Swapping residues in a minibinder against a DNA ligase D 3'-phosphoesterase domain

The target was a bacterial DNA ligase D 3'-phosphoesterase domain-containing protein.

Target sequence: MSIAPRIIFYDIIFIVNKIFVVHEHHASHLHWDLRLEENGVLISFALPKEPPLEHGKRNLAIKVEDHPLSYANFEGIIPEGHYGAGTVKIWDNGTYRTIKKDNSKYILNFNGEKMDGEYTLLKFDKAGENHWLFFKNK

Starting minibinder: GKSAKQILRELLEDALDFLKAQVKSGGGSEAYKKAYESLKKFMENNPSLNSDDDDDDDELAELLRALEQ

Folding the sequences together gives this model.
């Protein structure tokens, strides 16, 4: 019984194909929104600072409401008085794969135009349920 | 350079300012409101973040070590 080669091949194909987008949001406070395809939605994190492109820089990330997958292609102006008012443009996009995931940590490999390589999202529960750290790995 | 404690303090202060702005601008996000209130409480309960004192608890020390990776 030779199941290893076929299972490994299907596992590799199955792992690779999740989309991500980072929106640059010109609002009352300039910020970035990291959005990751997971389970049919875009799980979303607000970043008060530009995503790190080098090891050694750290960002706080705030887990926010999920968005529909179709939002990954959005660019435009959201009128004042609405959630997320301001100008939204794509800062980066591409694919990512999950290297490791548990309740408190994601280790992700990004394949975008700006974000390339291994990153960590790490839950920061001491500051409350929606707080995470986001940083590029070595 | 900056110490890990100073880096963390600046990250938290920047996040608090950002969250305050998001809550003020409206739109009804419960995630921003909850994040703002919890971060505000965390910083109020951890005054050692505002000093150069080495009197950090074990959980804060663990987080600071993680930032240095």
């Amino acid at each position: 019984m030779s199941i290893a080669p076929r299972i490994i091949f299907y596992d590799i194909i199955f792992i690779v194909n999740k989309i991500f987008v980072v929106h640059e949001h010109h609002a009352s406070h300039l910020h970035w929104d990291l959005r990751l395809e997971e389970n049919g939605v875009l799980i979303s994190f607000a970043l008060p600072k530009e995503p790190p492109l080098e090891h050694g820089k750290r960002n706080l990330a705030i887990k926010v409401e999920d968005h529909p997958l179709s939002y990954a292609n959005f660019e435009g102006i959201i009128p004042e008085g609405h959630y997320g008012a301001g100008t939204v443009k794509i800062w980066d996009n591409g694919t990512y794969r999950t290297i490791k995931k548990d309740n408190s940590k994601y280790i992700l490999n990004f394949n975008g135009e700006k974000m390339d390589g291994e990153y960590t999202l790490l839950k920061f529960d001491k500051a409350g349920e929606n707080h995470w750290l986001f940083f590029k790995n070595k | 350079g900056k110490s890990a404690k100073q880096i963390l303090r600046e990250l938290l202060e920047d996040a608090l300012d950002f969250l305050k702005a998001q809550v003020k601008s409206g739109g009804g996000s419960e995630a921003y409101k909850k994040a703002y209130e919890s971060l505000k409480k965390f910083m109020e309960n951890n005054p050692s973040l505002n000093s150069d004192d080495d009197d950090d608890d074990d959980e804060l020390a663990e987080l600071l070590r993680a930032l240095e990776q």

All structures and binding changes described here were predicted by computation, and none was observed in an experiment.

The first design, G27S/E30K, ranked about level with the starting binder, which remained the current lead. In the binder's loop after helix 1, G27 had grazed target H82 and Y83, and serine was similarly loose against Y83 and G84. On helix 2, position 30 only brushed target E65 with either charge, so the lysine found no salt bridge.

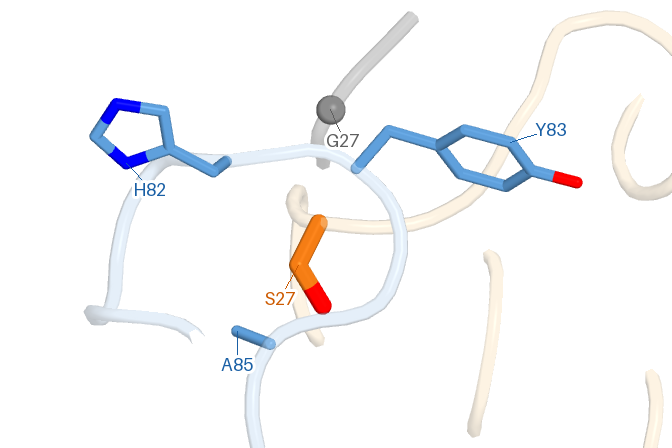
G27S near target H82, Y83 and A85, with the old side chain gray, the new one orange and target residues blue. The close-ups each come from a single predicted structure, whose polar contacts are dashed; some don't hold up in repeat predictions, and the text doesn't count them.

With Q22E/A66M, computed binding went down. E22 on helix 1 turned a faint contact into a hydrogen bond with target S28. M66 on helix 3 kept the backbone bond to target R58 and added packing against L122, but binder L67 lost contact with target L133. That loss may have outweighed the gains.

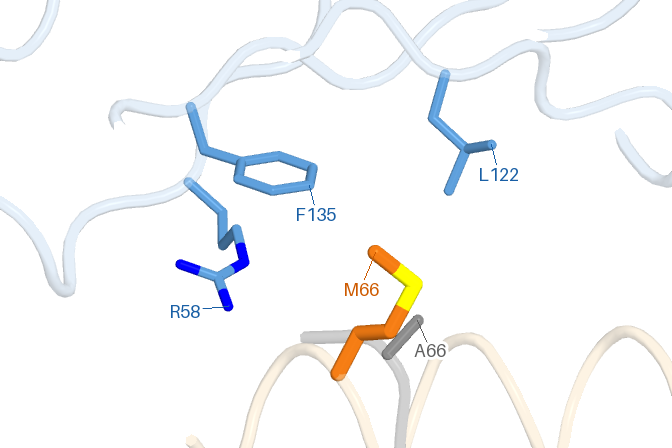
A66M with target R58, L122 and F135.

G27I/A35R was a much poorer predicted binder. I27 packed against target Y83. On helix 2, R35 kept alanine's backbone bond to target H131, spread over I62, N130 and H131, and bonded to the K63 backbone. Meanwhile, binder L11, S29 and A31 lost contacts with target L60, E65 and V64, respectively, suggesting that the added bulk shifted the binder.

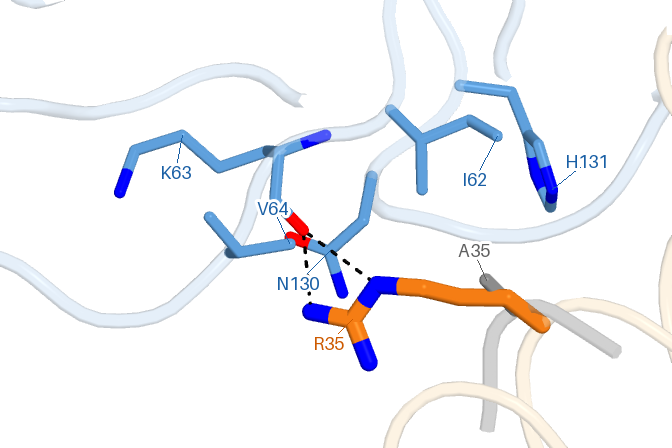
A35R with target I62, K63, V64, N130 and H131.

Predicted affinity was higher for G27S/A35S, which became the current lead. S35 hydrogen-bonded to target H131 and packed against it, where alanine had offered a backbone bond. S27 now paired backbone to backbone with target G84, and binder A21 and Q22 gained bonds to target S28, although A31 lost its hold on V64 and E65. A small hydroxyl seemed to suit the space beside H131, but neither swap was tested alone.

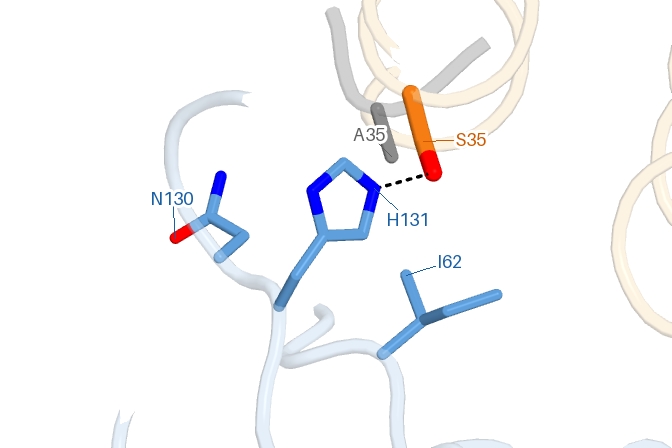
A35S with target I62, N130 and H131.

L19I/A66E was computed to be unfavorable. On helix 1, isoleucine lay against target I62 as leucine had, while position 66 traded a faint contact with target R58 for one with L122. The binder's bonds to target S28 disappeared, possibly because isoleucine's branching near the backbone altered how the helix sat.

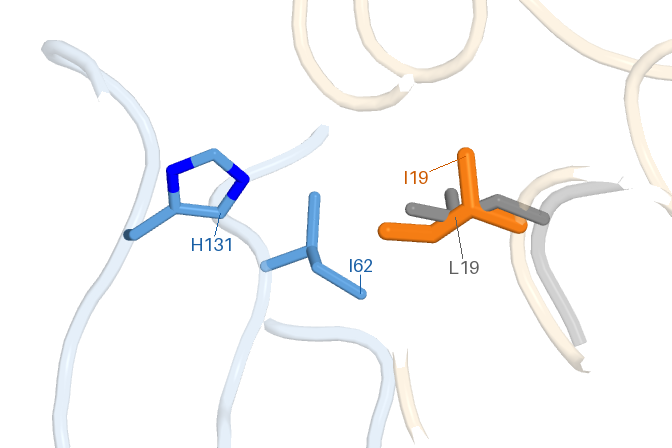
L19I with target I62 and H131.

Computed binding fell sharply with L12N/L63S. L63 on helix 3 had packed against target F124, and serine made no lasting contact. L12 on helix 1 had skimmed F124, whereas asparagine skimmed A127. The bonds to target S28 and G84 also went. Polar side chains probably left the aromatic ring poorly covered and may have loosened the binder's own core.

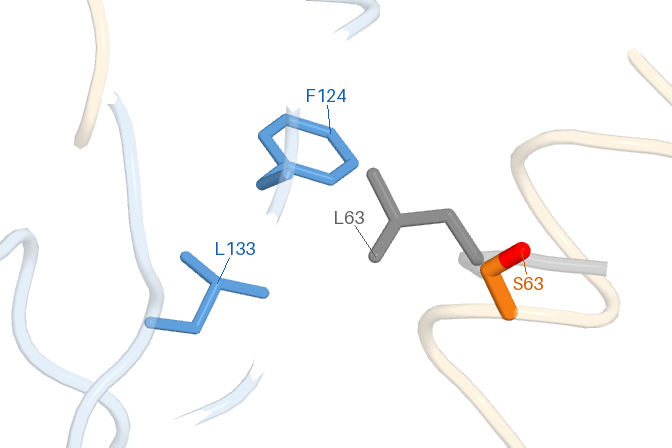
L63S with target F124 and L133.

S29L/F42H also ranked far worse than the current lead. In the loop, L29 packed against target V64, E65 and Y83 but could not supply serine's hydrogen bond to E65. On helix 2, F42 had covered target F124, K126 and A127; histidine kept A127 and bonded to the K126 backbone, but left F124. The bonds to S28 and G84 were lost too. Either swap could have been responsible.

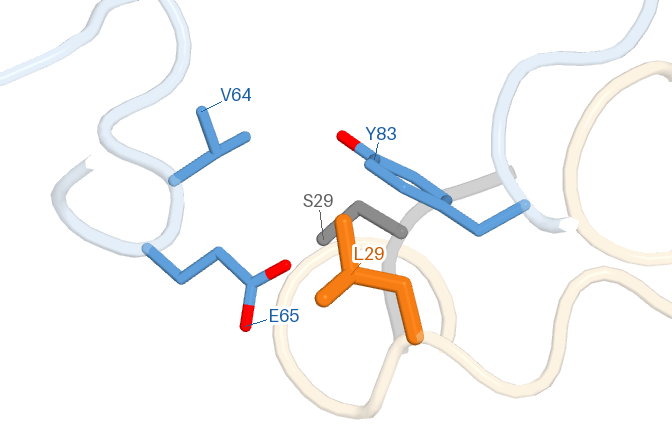
S29L with target V64, E65 and Y83.

Q22S/F42Y left predicted affinity essentially unchanged, and the current lead stayed. Tyrosine preserved phenylalanine's packing against target F124, K126 and A127, as might be expected of so similar a ring. The shorter S22 gave up glutamine's hydrogen bond to target S28 with no evident net cost.

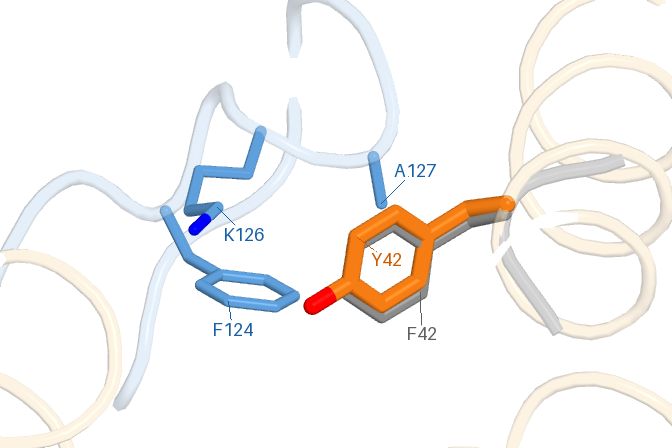
F42Y with target F124, K126 and A127.

L11T/E59M was a poorer predicted binder. On helix 1, L11 had packed against target L133, while threonine lay against R58, N59 and L60. On helix 3, methionine packed against target K126 as glutamate had, but without a complementary charge. Binder L8 also lost target F124, and the S28 bonds went. Reduced hydrophobic reach and the missing charge were both plausible causes.

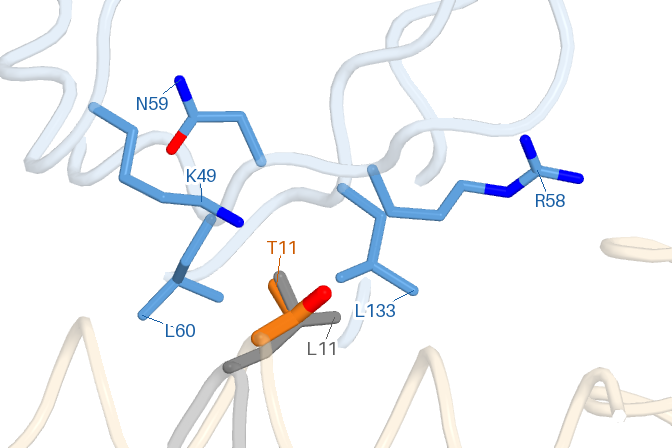
L11T with target K49, R58, N59, L60 and L133.

For L12R/L67T, predicted affinity was much lower. Arginine exchanged leucine's light touch on target F124 for one on K126, a residue of like charge. Near the end of helix 3, T67 still bonded to and packed against target R58, and added F135. Binder D14 lost its packing on target K49, and the S28 bonds broke. Both polar replacements of L12 had now accompanied large drops, hinting at a structural role for this leucine, though each came with another swap.

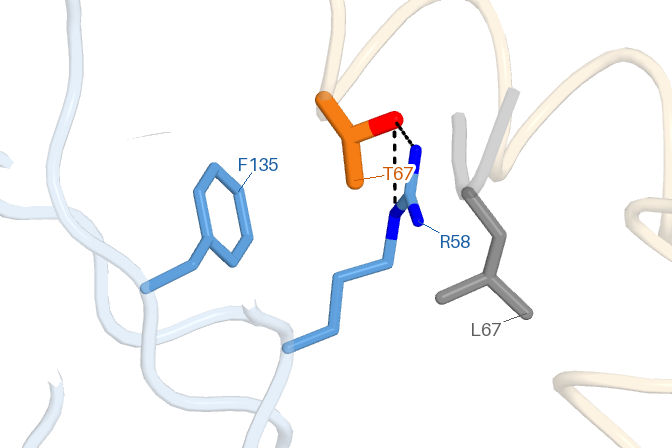
L67T with target R58 and F135, the old binder laid onto the new pose.

A4M/Q22E was computed to be favorable and became the current lead. Position 4, early in helix 1, made no lasting target contact as either residue. Where glutamine had bonded to target S28, E22 bonded to the backbone of both S28 and H29, a good match of a carboxylate to a loop's amide groups. Binder A21 lost its bond to S28, and L67 its packing on R58. Since Q22E had appeared earlier in a poorer design, its value may have depended on context, and M4 may have helped indirectly.

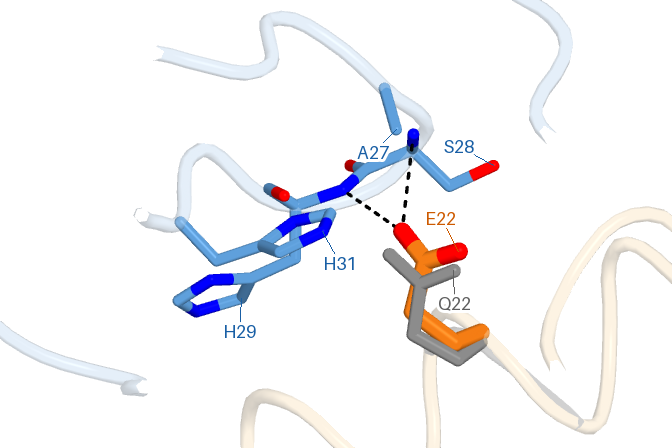
Q22E with target A27, S28, H29 and H31.

Computed binding held steady with F42L/E59D, which was not carried forward. L42 kept target A127 but lost K126, and the shorter D59 no longer grazed that lysine. Binder E62 formed a salt bridge with K126 instead, perhaps compensating. An aromatic ring at position 42 thus appeared dispensable.

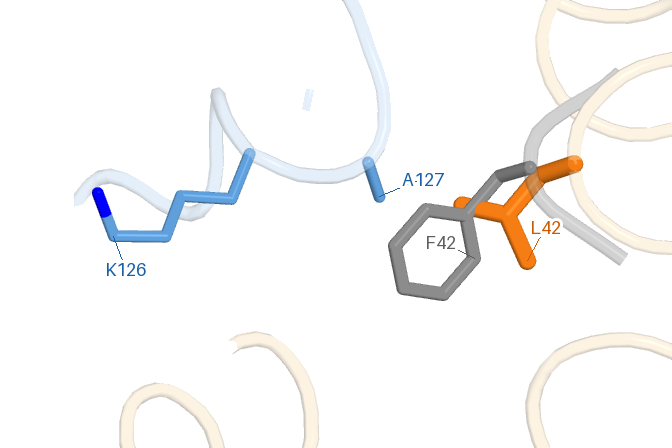
F42L with target K126 and A127.

E30K/A66M ranked about the same as the current lead and did not replace it. K30 kept the backbone bond to target E65 and removed a close approach of like charges, while position 66 had no lasting target contact before or after. The contacts did not explain why relieving the repulsion brought no gain.

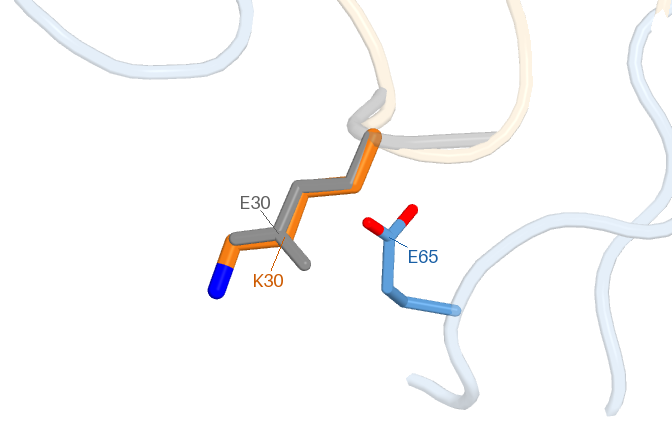
E30K with target E65.

A15G/E59D was computed to be neutral. On helix 1, A15 had packed against target L60, and glycine, lacking the methyl group, only brushed P48 and L60. Position 59 remained marginal to target K126. Binder D14 lost its salt bridge to target K49 and L39 its packing on H131, perhaps offset by L12 settling on F124 and Y32 on I62.

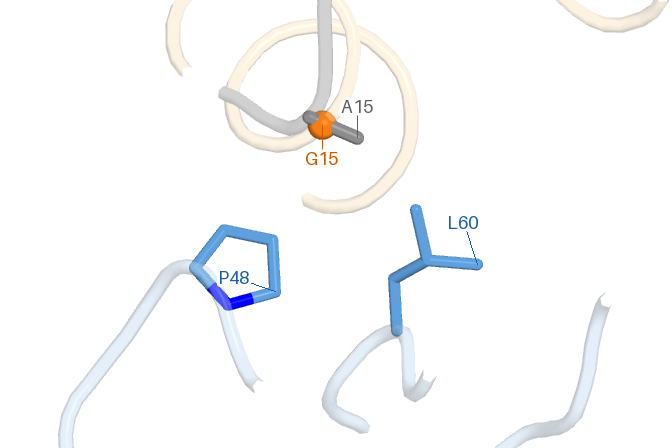
A15G with target P48 and L60.

Predicted affinity was likewise little changed by A15G/A21S. On helix 1, A21 had packed against target S28 and H29; serine kept H29 and hydrogen-bonded to S28. G15 again loosened the contact with L60, and the same K49 and H131 contacts were lost, so gains and losses may have balanced.

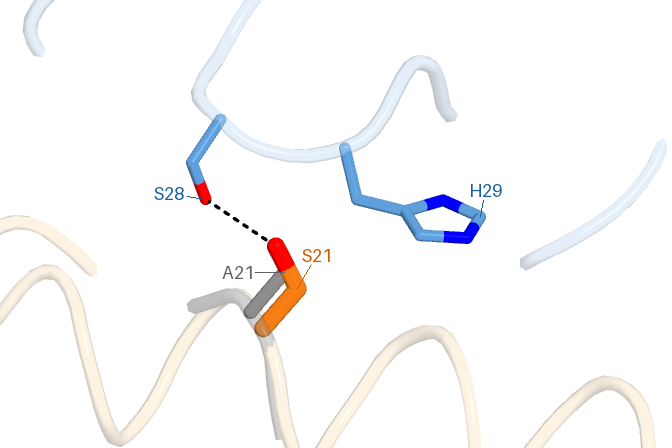
A21S with target S28 and H29.

A15G/E62D was neither a better nor a poorer predicted binder. Position 62 on helix 3 had no steady target partner as either acid, and G15 brought the same exchange of contacts as it had alongside E59D.

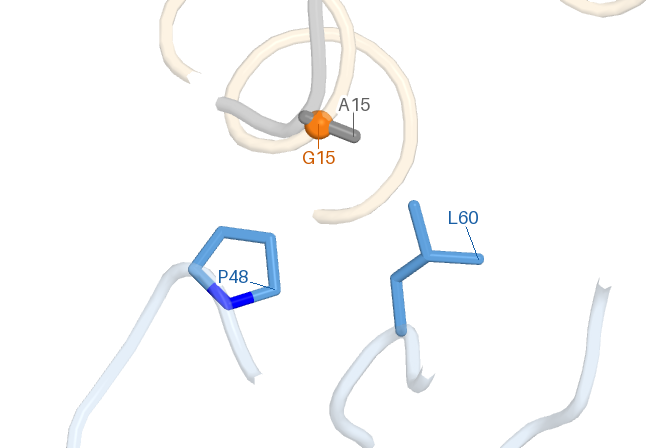
A15G with target P48 and L60.

With A15G/N45E, computed binding again stayed level. Position 45 on helix 2 made no lasting target contact either way, and G15 once more only skimmed target P48 and L60. Glycine therefore seemed tolerated here, but no design containing it displaced the current lead.

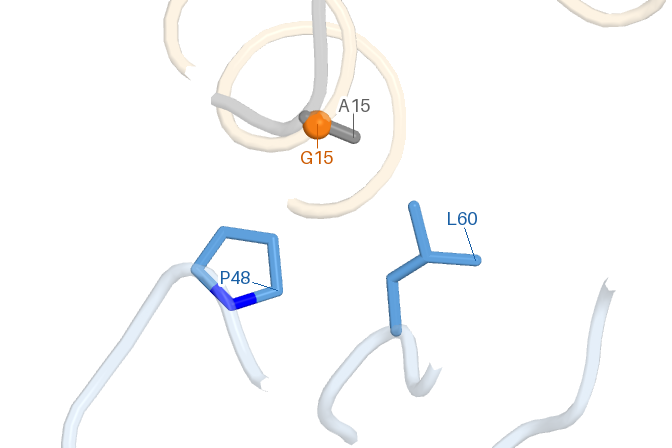
A15G with target P48 and L60.

The best design overall carried A4M/Q22E/G27S/A35S. It was a better predicted binder than the starting sequence, with a confidently modelled interface.

Final minibinder: GKSMKQILRELLEDALDFLKAEVKSGSGSEAYKKSYESLKKFMENNPSLNSDDDDDDDELAELLRALEQ

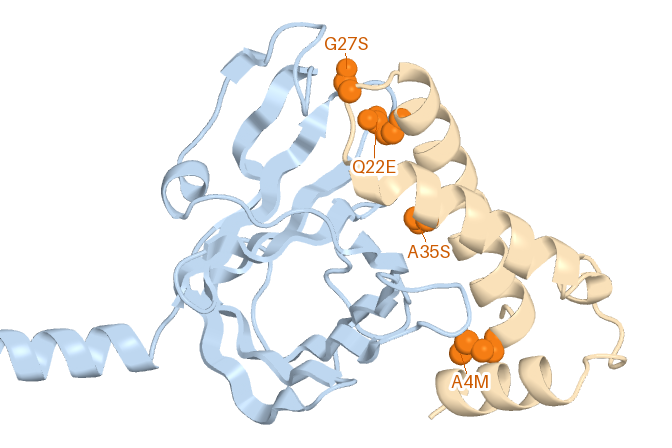
The whole final complex, with the target pale blue, the binder pale orange and side chains that differ from the start as orange spheres.

For this target, the predictions favored a hydrophobic face bordered by well-placed hydrogen bonds. Binder F18 lay against target H29, H31, A46, P48 and I62, and Y32 against A46 and V64, although neither was varied. Leucines were favored at binder positions 11, 19, 63 and 67, covering target L60, I62, F124 and L133, and at the more peripheral position 12. Position 42 accepted phenylalanine, tyrosine or leucine beside target A127.

Among polar contacts, the predictions favored glutamate at binder position 22 for the backbone of target S28 and H29, and serines at 27, 29 and 35 for G84, E65 and H131. Binder D14 and K34 formed salt bridges with target K49 and E129, though the former could be lost without a net penalty. The designs that ranked worst had added bulk at positions 27 and 35, paired leucine at 29 with histidine at 42, or put polar residues in place of leucines. Because swaps always came in pairs, these are combinations to avoid, and the share of each single residue remains an inference.